# Substitutions in a minibinder against a Pricia phage ABA sandwich protein

The target was the phage ABA sandwich domain-containing protein from Pricia sp.

Target sequence: MDELNKKLAIWRFPTCEVEHFDYDNGEIRLSNRALTVPDDAFEDGIAPHFWSVGVFTQSLDACDKWLMPKLGSIVLWKAKLWAVDVSKDSPIYHAAADTLSLAFCLAVEKLIDGSK

Starting minibinder sequence: SKEIRALYEKVIGNGEASEEDFAEAVRLLMQAPPEDHEMLLEVMRSIGERLGIEYTVYLPDNNN

Structure prediction before any mutation:
């Protein structure tokens, strides 16, 4: 779980480091390598030096805010398991899991690995 | 397209419904041009109603 959340965080914020996981508050604590890092998700366009995002594997809101805008197409459905297909360009990546956020994170992990 | 029409006739025309058919419709939808989306969405709706599959679709129309 830590490794998956770290991979997703680094993919979304490649100029940041993961400081630690605060599971009691459901947060991933990040630090920017520079004092200021351009990021279109912040009002001033510059990320704070230290900041937090939600734990992606536990928070669909965090996935929606930070990961989904970096993708092209997304389809998700519930049968016995949650199933997610994602793409950014042409290839489609599929995963399934007991929770939607985990299925989504696993599908994006496959996209990250396939994009190399 | 030929694959999309075949799936449409299988599901809508013949009334067949499986999770495999739903997954195929999803794959075709994500690669299909906008003119084929309505047909594929109808297929997914039909299967979903019959099998009780809840689903959500996000497609970026502006990135074609």
């Amino acid at each position: 779980m830590d490794e998956l959340n770290k991979k997703l965080a680094i993919w979304r914020f490649p100029t940041c480091e993961v400081e630690h996981f605060d599971y009691d508050n459901g947060e991933i604590r990040l630090s920017n390598r520079a004092l200021t890092v351009p990021d279109d998700a912040f009002e001033d366009g510059i990320a704070p030096h230290f900041w937090s995002v939600g734990v992606f594997t536990q928070s669909l809101d965090a996935c929606d805010k930070w990961l989904m805008p970096k993708l092209g197409s997304i389809v998700l459905w519930k049968a016995k398991l949650w199933a997610v297909d994602v793409s950014k360009d042409s290839p489609i990546y599929h995963a399934a899991a007991d929770t939607l956020s985990l299925a989504f994170c696993l599908a994006v992990e496959k996209l990250i690995d396939g994009s190399k | 397209s030929k694959e999309i029409r075949a799936l449409y006739e299988k599901v809508i025309g013949n009334g067949e419904a499986s999770e495999e058919d739903f997954a195929e419709a999803v794959r075709l939808l994500m690669q299909a041009p906008p003119e084929d989306h309505e047909m594929l969405l109808e297929v997914m709706r039909s299967i979903g109603e019959r099998l009780g599959i809840e689903y959500t679709v996000y497609l970026p129309d502006n990135n074609n």

Every structure and outcome described here came from computational prediction, and none was measured.

## 1. Positions 22, 23 and 57

Predicted binding was examined for a candidate changing binder phenylalanine 22 to leucine, alanine 23 to valine and valine 57 to phenylalanine, and the result was a large loss relative to the starting design. In the binder's second helix, Phe22 had rested against target Trp77, which Ala23 only grazed. Val57, on the binder's strand, had met target Val75. The candidate could not be placed reliably on the target, so its contacts were unknown and no single substitution could be blamed.

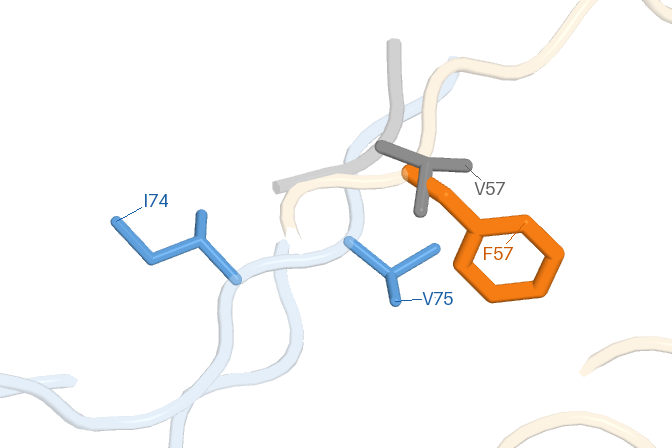
Valine 57 to phenylalanine near target Ile74 and Val75, with the old side chain in gray, the new one in orange and target residues in blue. Here and below, any dashes link polar atoms that lie close in one sampled model; only those that persist from model to model count as bonds in the text.

## 2. Positions 30, 53 and 60

When methionine 30 to leucine, isoleucine 53 to valine and proline 60 to aspartate were applied, predicted binding went down. In the second helix, Leu30 kept methionine's contacts with target Ser73, Val75, Asp85 and Ile92 but lost Val86. The loop residue Val53 still met target Trp77. Asp60, also in a loop, made backbone hydrogen bonds with target Gly72 and Ser73 but gave up proline's packing against Ser73. Reduced packing may have outweighed the new bonds.

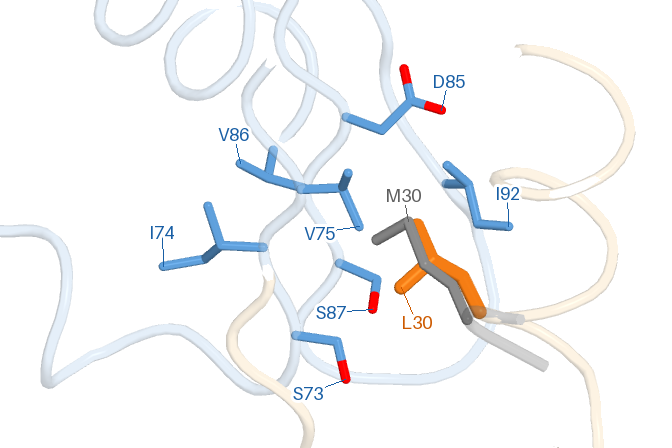
Methionine 30 to leucine among target residues including Ser73, Val75, Asp85, Val86 and Ile92.

## 3. Positions 56 and 63

For threonine 56 to glutamate with asparagine 63 to lysine, the prediction was an improvement on the starting design. Like threonine, Glu56 on the binder's strand lay against target Leu76 and shared a backbone hydrogen bond with it. Position 63, in the tail, made no lasting contact in either form. The contacts did not explain the gain, and both substitutions were carried forward.

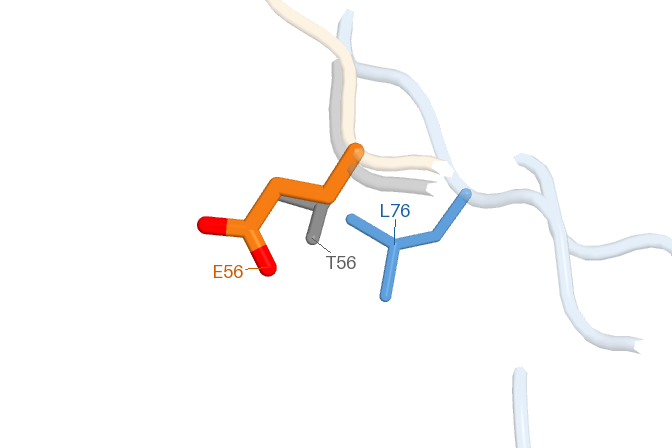
Threonine 56 to glutamate beside target Leu76.

## 4. Positions 19, 31 and 53

Glutamate 19 to arginine, glutamine 31 to tryptophan and isoleucine 53 to methionine rendered the binder far less potent, by prediction, than the best design so far. Glu19 and Gln31, toward opposite ends of the second helix, had touched target Ala79 and Ile92 respectively, while Ile53 had met Trp77. No dependable binding arrangement emerged. The charge reversal, the bulky ring or the more flexible methionine could each have contributed.

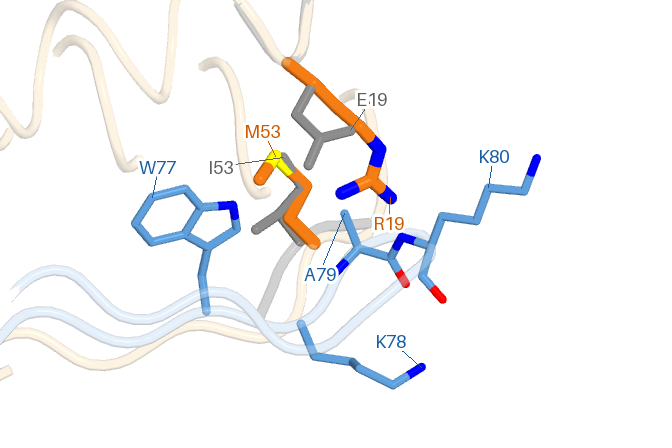
Glutamate 19 to arginine and isoleucine 53 to methionine, laid onto the earlier design's pose near target Trp77, Lys78, Ala79 and Lys80.

## 5. Positions 53 and 55

Isoleucine 53 to leucine with tyrosine 55 to lysine gave a large loss in predicted binding. Both original side chains had pressed against target Trp77, and the candidate's position on the target was uncertain. A flexible, charged lysine is generally a poor replacement for an aromatic ring beside tryptophan, although the reshaped residue 53 may also have mattered.

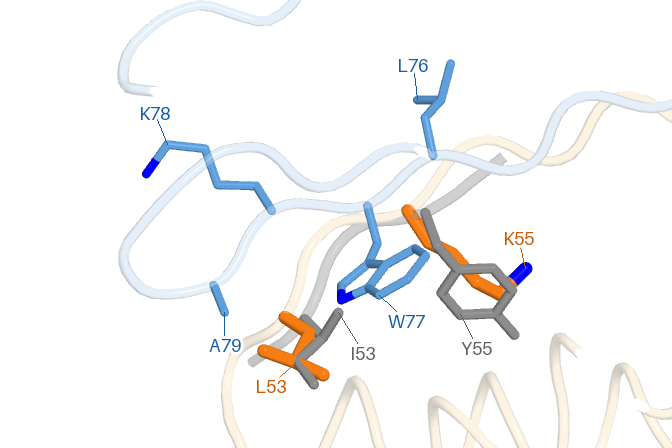
Tyrosine 55 to lysine and isoleucine 53 to leucine near target Leu76, Trp77, Lys78 and Ala79.

## 6. Position 31

With glutamine 31 to arginine alone, predicted binding stayed about flat. Arg31 leaned on target Ile92 as glutamine had. Both side chains have a hydrocarbon stem beneath a polar tip, which was perhaps all this contact required. Gln31 was retained.

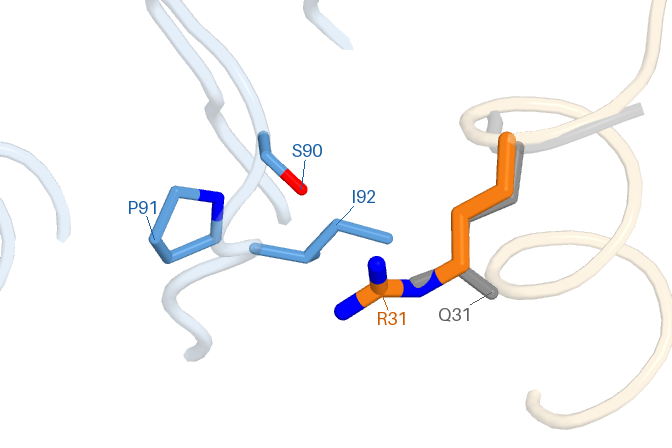
Glutamine 31 to arginine beside target Ser90, Pro91 and Ile92.

## 7. Position 23

For alanine 23 to histidine, the prediction was an improvement on the best design so far. Where alanine had hardly reached target Trp77, His23 packed against both Trp77 and His94 and formed a hydrogen bond to Asp85. Histidine combines a flat ring with nitrogens that can donate hydrogen bonds, which probably suited a site offering aromatic neighbors and a carboxylate. His23 was carried forward.

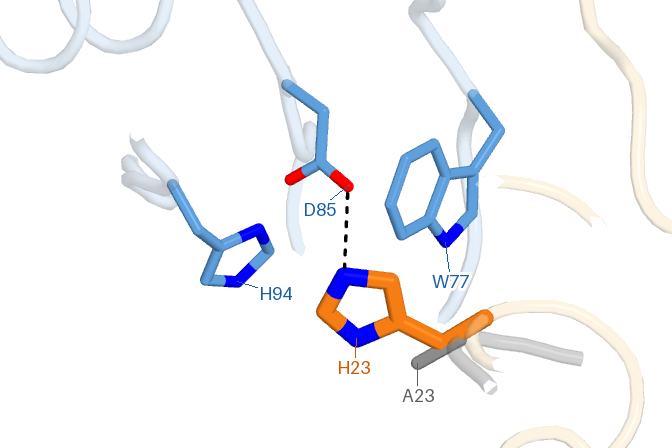
Alanine 23 to histidine with target Trp77, Asp85 and His94.

## 8. Position 23

Histidine 23 to serine rendered the binder less potent in the prediction. Ser23 only brushed target Trp77, and both the His94 contact and the hydrogen bond to Asp85 disappeared. Serine can donate a hydrogen bond, but it was apparently too short to do so here. His23 stayed.

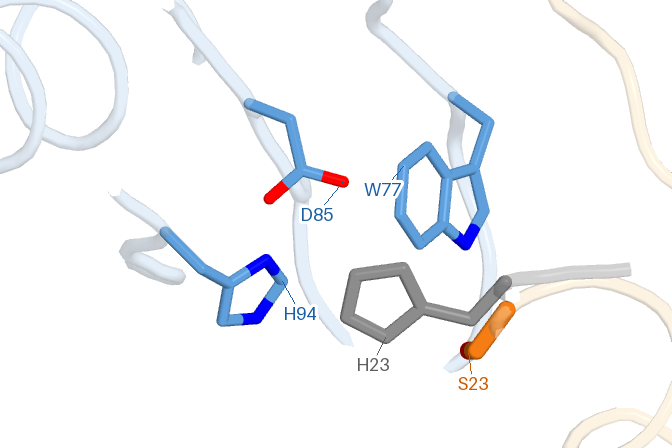
Histidine 23 to serine with target Trp77, Asp85 and His94.

## 9. Positions 23 and 31

Predicted binding was examined for histidine 23 to asparagine with glutamine 31 to arginine, and the result was a large loss. Asn23 scarcely met target Trp77 and engaged neither Asp85 nor His94, while Arg31 kept the Ile92 contact. Because Arg31 alone had made little difference, position 23 was the likelier cause. An amide can mimic some of histidine's hydrogen bonding but lacks its broad ring.

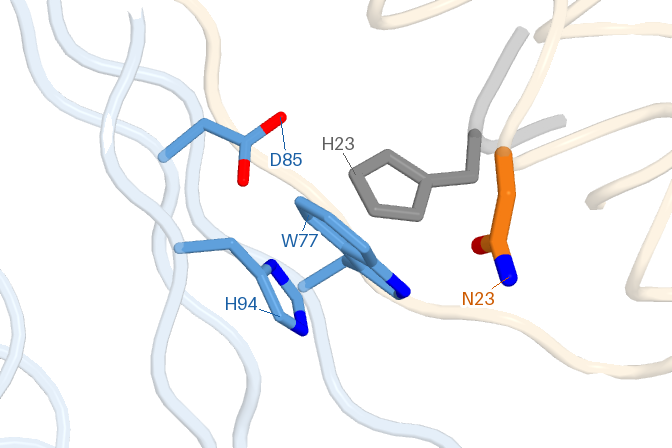
Histidine 23 to asparagine with target Trp77, Asp85 and His94.

## 10. Positions 31 and 51

When glutamine 31 to arginine was combined with leucine 51 to glutamate, predicted binding remained roughly level. Arg31 again lay against target Ile92. Position 51, in the third helix, had no persistent target contact before or after, which may explain why a charge was tolerated there. Neither substitution was kept.

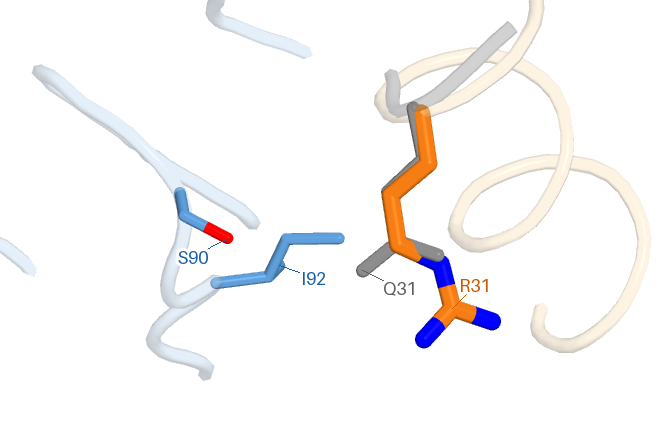
Glutamine 31 to arginine beside target Ser90 and Ile92.

## 11. Positions 27 and 55

For arginine 27 to lysine with tyrosine 55 to leucine, the prediction was a large regression from the best design so far. In the second helix, Lys27 packed against target Ile92, whereas arginine had only skimmed Ile92 and Asp85. Leu55 replaced tyrosine's packing against Trp77 with glancing contacts to target Val75, Leu76 and Trp77. Binder His23 and Tyr58 gained packing with target Asp85 and Leu76 respectively, without rescuing the candidate. Together with candidate 5, this suggested that position 55 needed a ring, though neither candidate changed it alone.

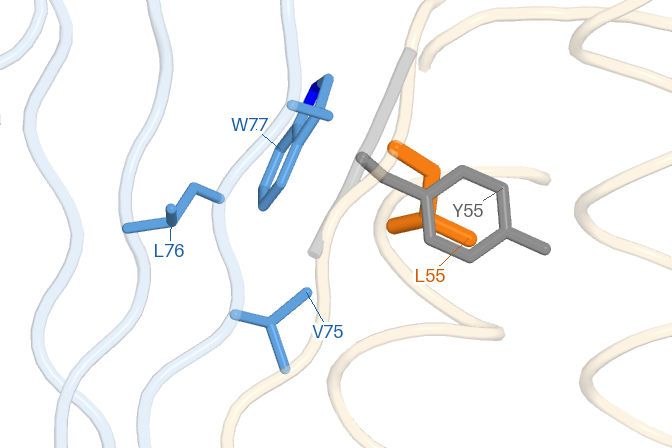
Tyrosine 55 to leucine near target Val75, Leu76 and Trp77.

## 12. Positions 22, 31 and 54

Phenylalanine 22 to leucine, glutamine 31 to serine and glutamate 54 to arginine rendered the binder far less potent in the prediction. Phe22 had met target Trp77, Gln31 had met Ile92, and Glu54 on the strand had shared a backbone hydrogen bond with Lys78. No trustworthy model of the complex resulted. Leu22 had also featured in candidate 1, making the lost ring a suspect, but it was never tested separately.

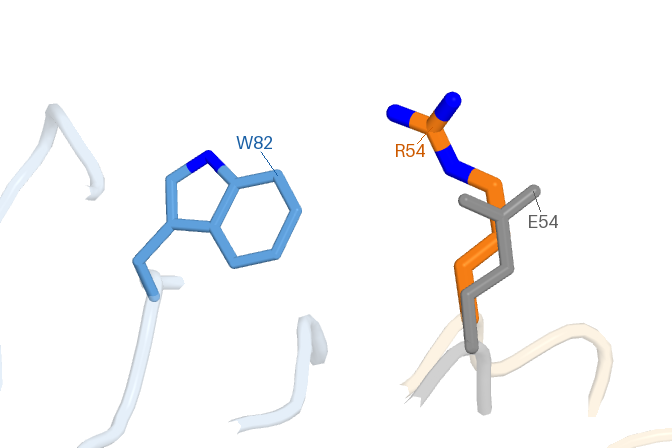
Glutamate 54 to arginine near target Trp82.

## 13. Position 55

Tyrosine 55 to phenylalanine gave approximate parity with the best design so far in predicted binding. Phe55 preserved the packing against target Trp77. The hydroxyl therefore seemed dispensable, consistent with the ring providing the useful contact. Tyr55 remained in place for the next candidate.

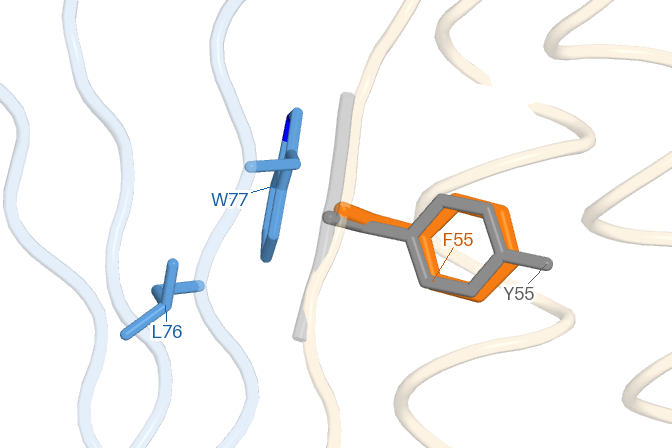
Tyrosine 55 to phenylalanine beside target Leu76 and Trp77.

## 14. Positions 23, 35 and 50

When histidine 23 to alanine, glutamate 35 to lysine and arginine 50 to lysine were applied, predicted binding went down. Ala23 still met target Trp77 but lost the His94 contact and the hydrogen bond to Asp85. Positions 35 and 50, in the third helix, had no stable target contacts in either form. Since this reversed the gain-giving substitution of candidate 7, removing histidine was the most plausible cause.

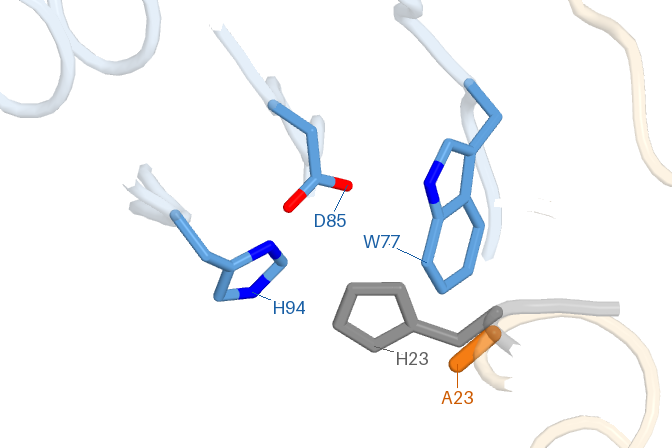
Histidine 23 to alanine with target Trp77, Asp85 and His94.

## 15. Positions 21, 30 and 55

For aspartate 21 to leucine, methionine 30 to isoleucine and tyrosine 55 to phenylalanine, the prediction was an improvement on the best design so far. Position 21, in the second helix, made no sustained target contact before or after. Ile30 kept target Ser73, Val75 and Ile92 while giving up Asp85 and Val86, and Phe55 stayed against Trp77. Phe55 alone had changed little, pointing toward the other substitutions or the combination, but the contacts offered no clear explanation. All three were carried forward.

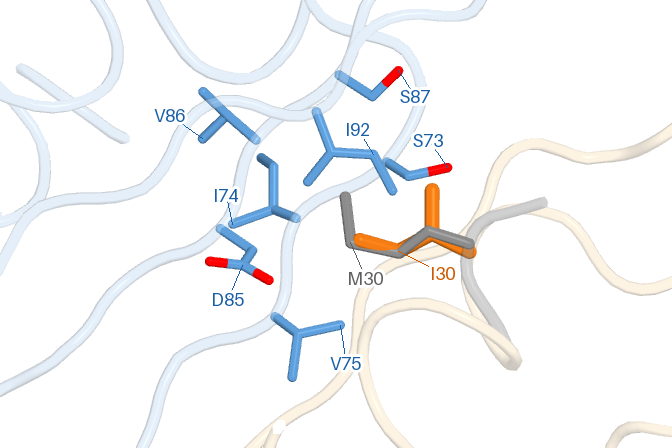
Methionine 30 to isoleucine among target residues including Ser73, Val75, Asp85, Val86 and Ile92.

## 16. Position 14

Asparagine 14 to arginine left the binder neither appreciably more nor less potent in the prediction. Neither side chain at this position in the first helix held a contact with the target, so the added charge presumably had little to act on. Asn14 was retained.

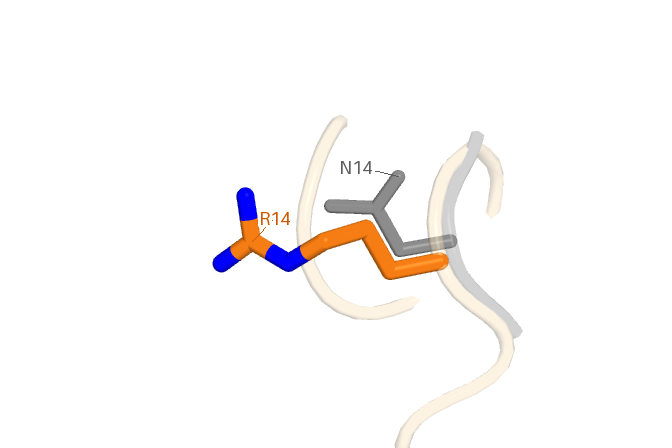
Asparagine 14 to arginine, with no target residue close enough to be drawn.

## The final design and what the predictions favored

Candidate 15 was the best overall, with a confidently modelled interface and far better predicted binding than the start. It carried Leu21, His23, Ile30, Phe55, Glu56 and Lys63.

Final sequence: SKEIRALYEKVIGNGEASEELFHEAVRLLIQAPPEDHEMLLEVMRSIGERLGIEFEVYLPDNKN

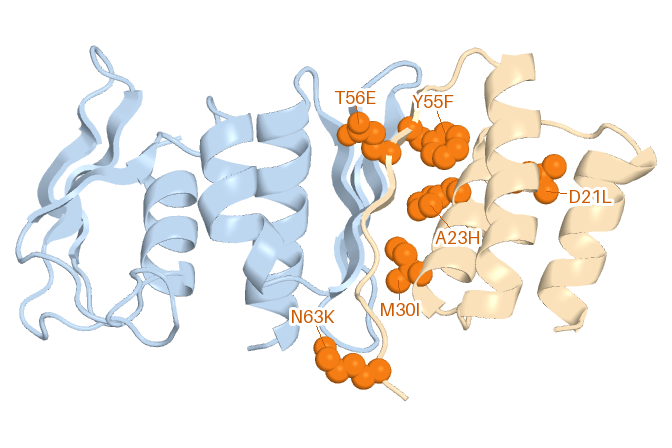
The final complex, with the target in pale blue, the binder in pale orange and side chains that differ from the start as orange spheres.

The predictions favored a binder that paired its strand with the target's strand and laid a helix over the neighboring side chains. Binder Glu54, Glu56 and Tyr58 made backbone hydrogen bonds with target Lys78, Leu76 and Ile74 respectively, while binder Val57 met Val75 and Pro60 met Gly72 and Ser73.

Target Trp77 was the center of the packing, surrounded by binder Phe22, His23, Val26, Ile53 and Phe55. The clearest preference was for histidine at 23, which also reached target Asp85 and His94. Position 55 accepted either tyrosine or phenylalanine. Hydrophobic Val26 and Ile30 covered target Val75, and Ile30 joined Arg27 and Gln31 against target Ile92. Position 31 tolerated glutamine or arginine.

The predictions argued against alanine, serine or asparagine at 23. They also discouraged removing the rings at 22 and 55 or replacing Ile53, although those warnings rested on candidates with several substitutions at once.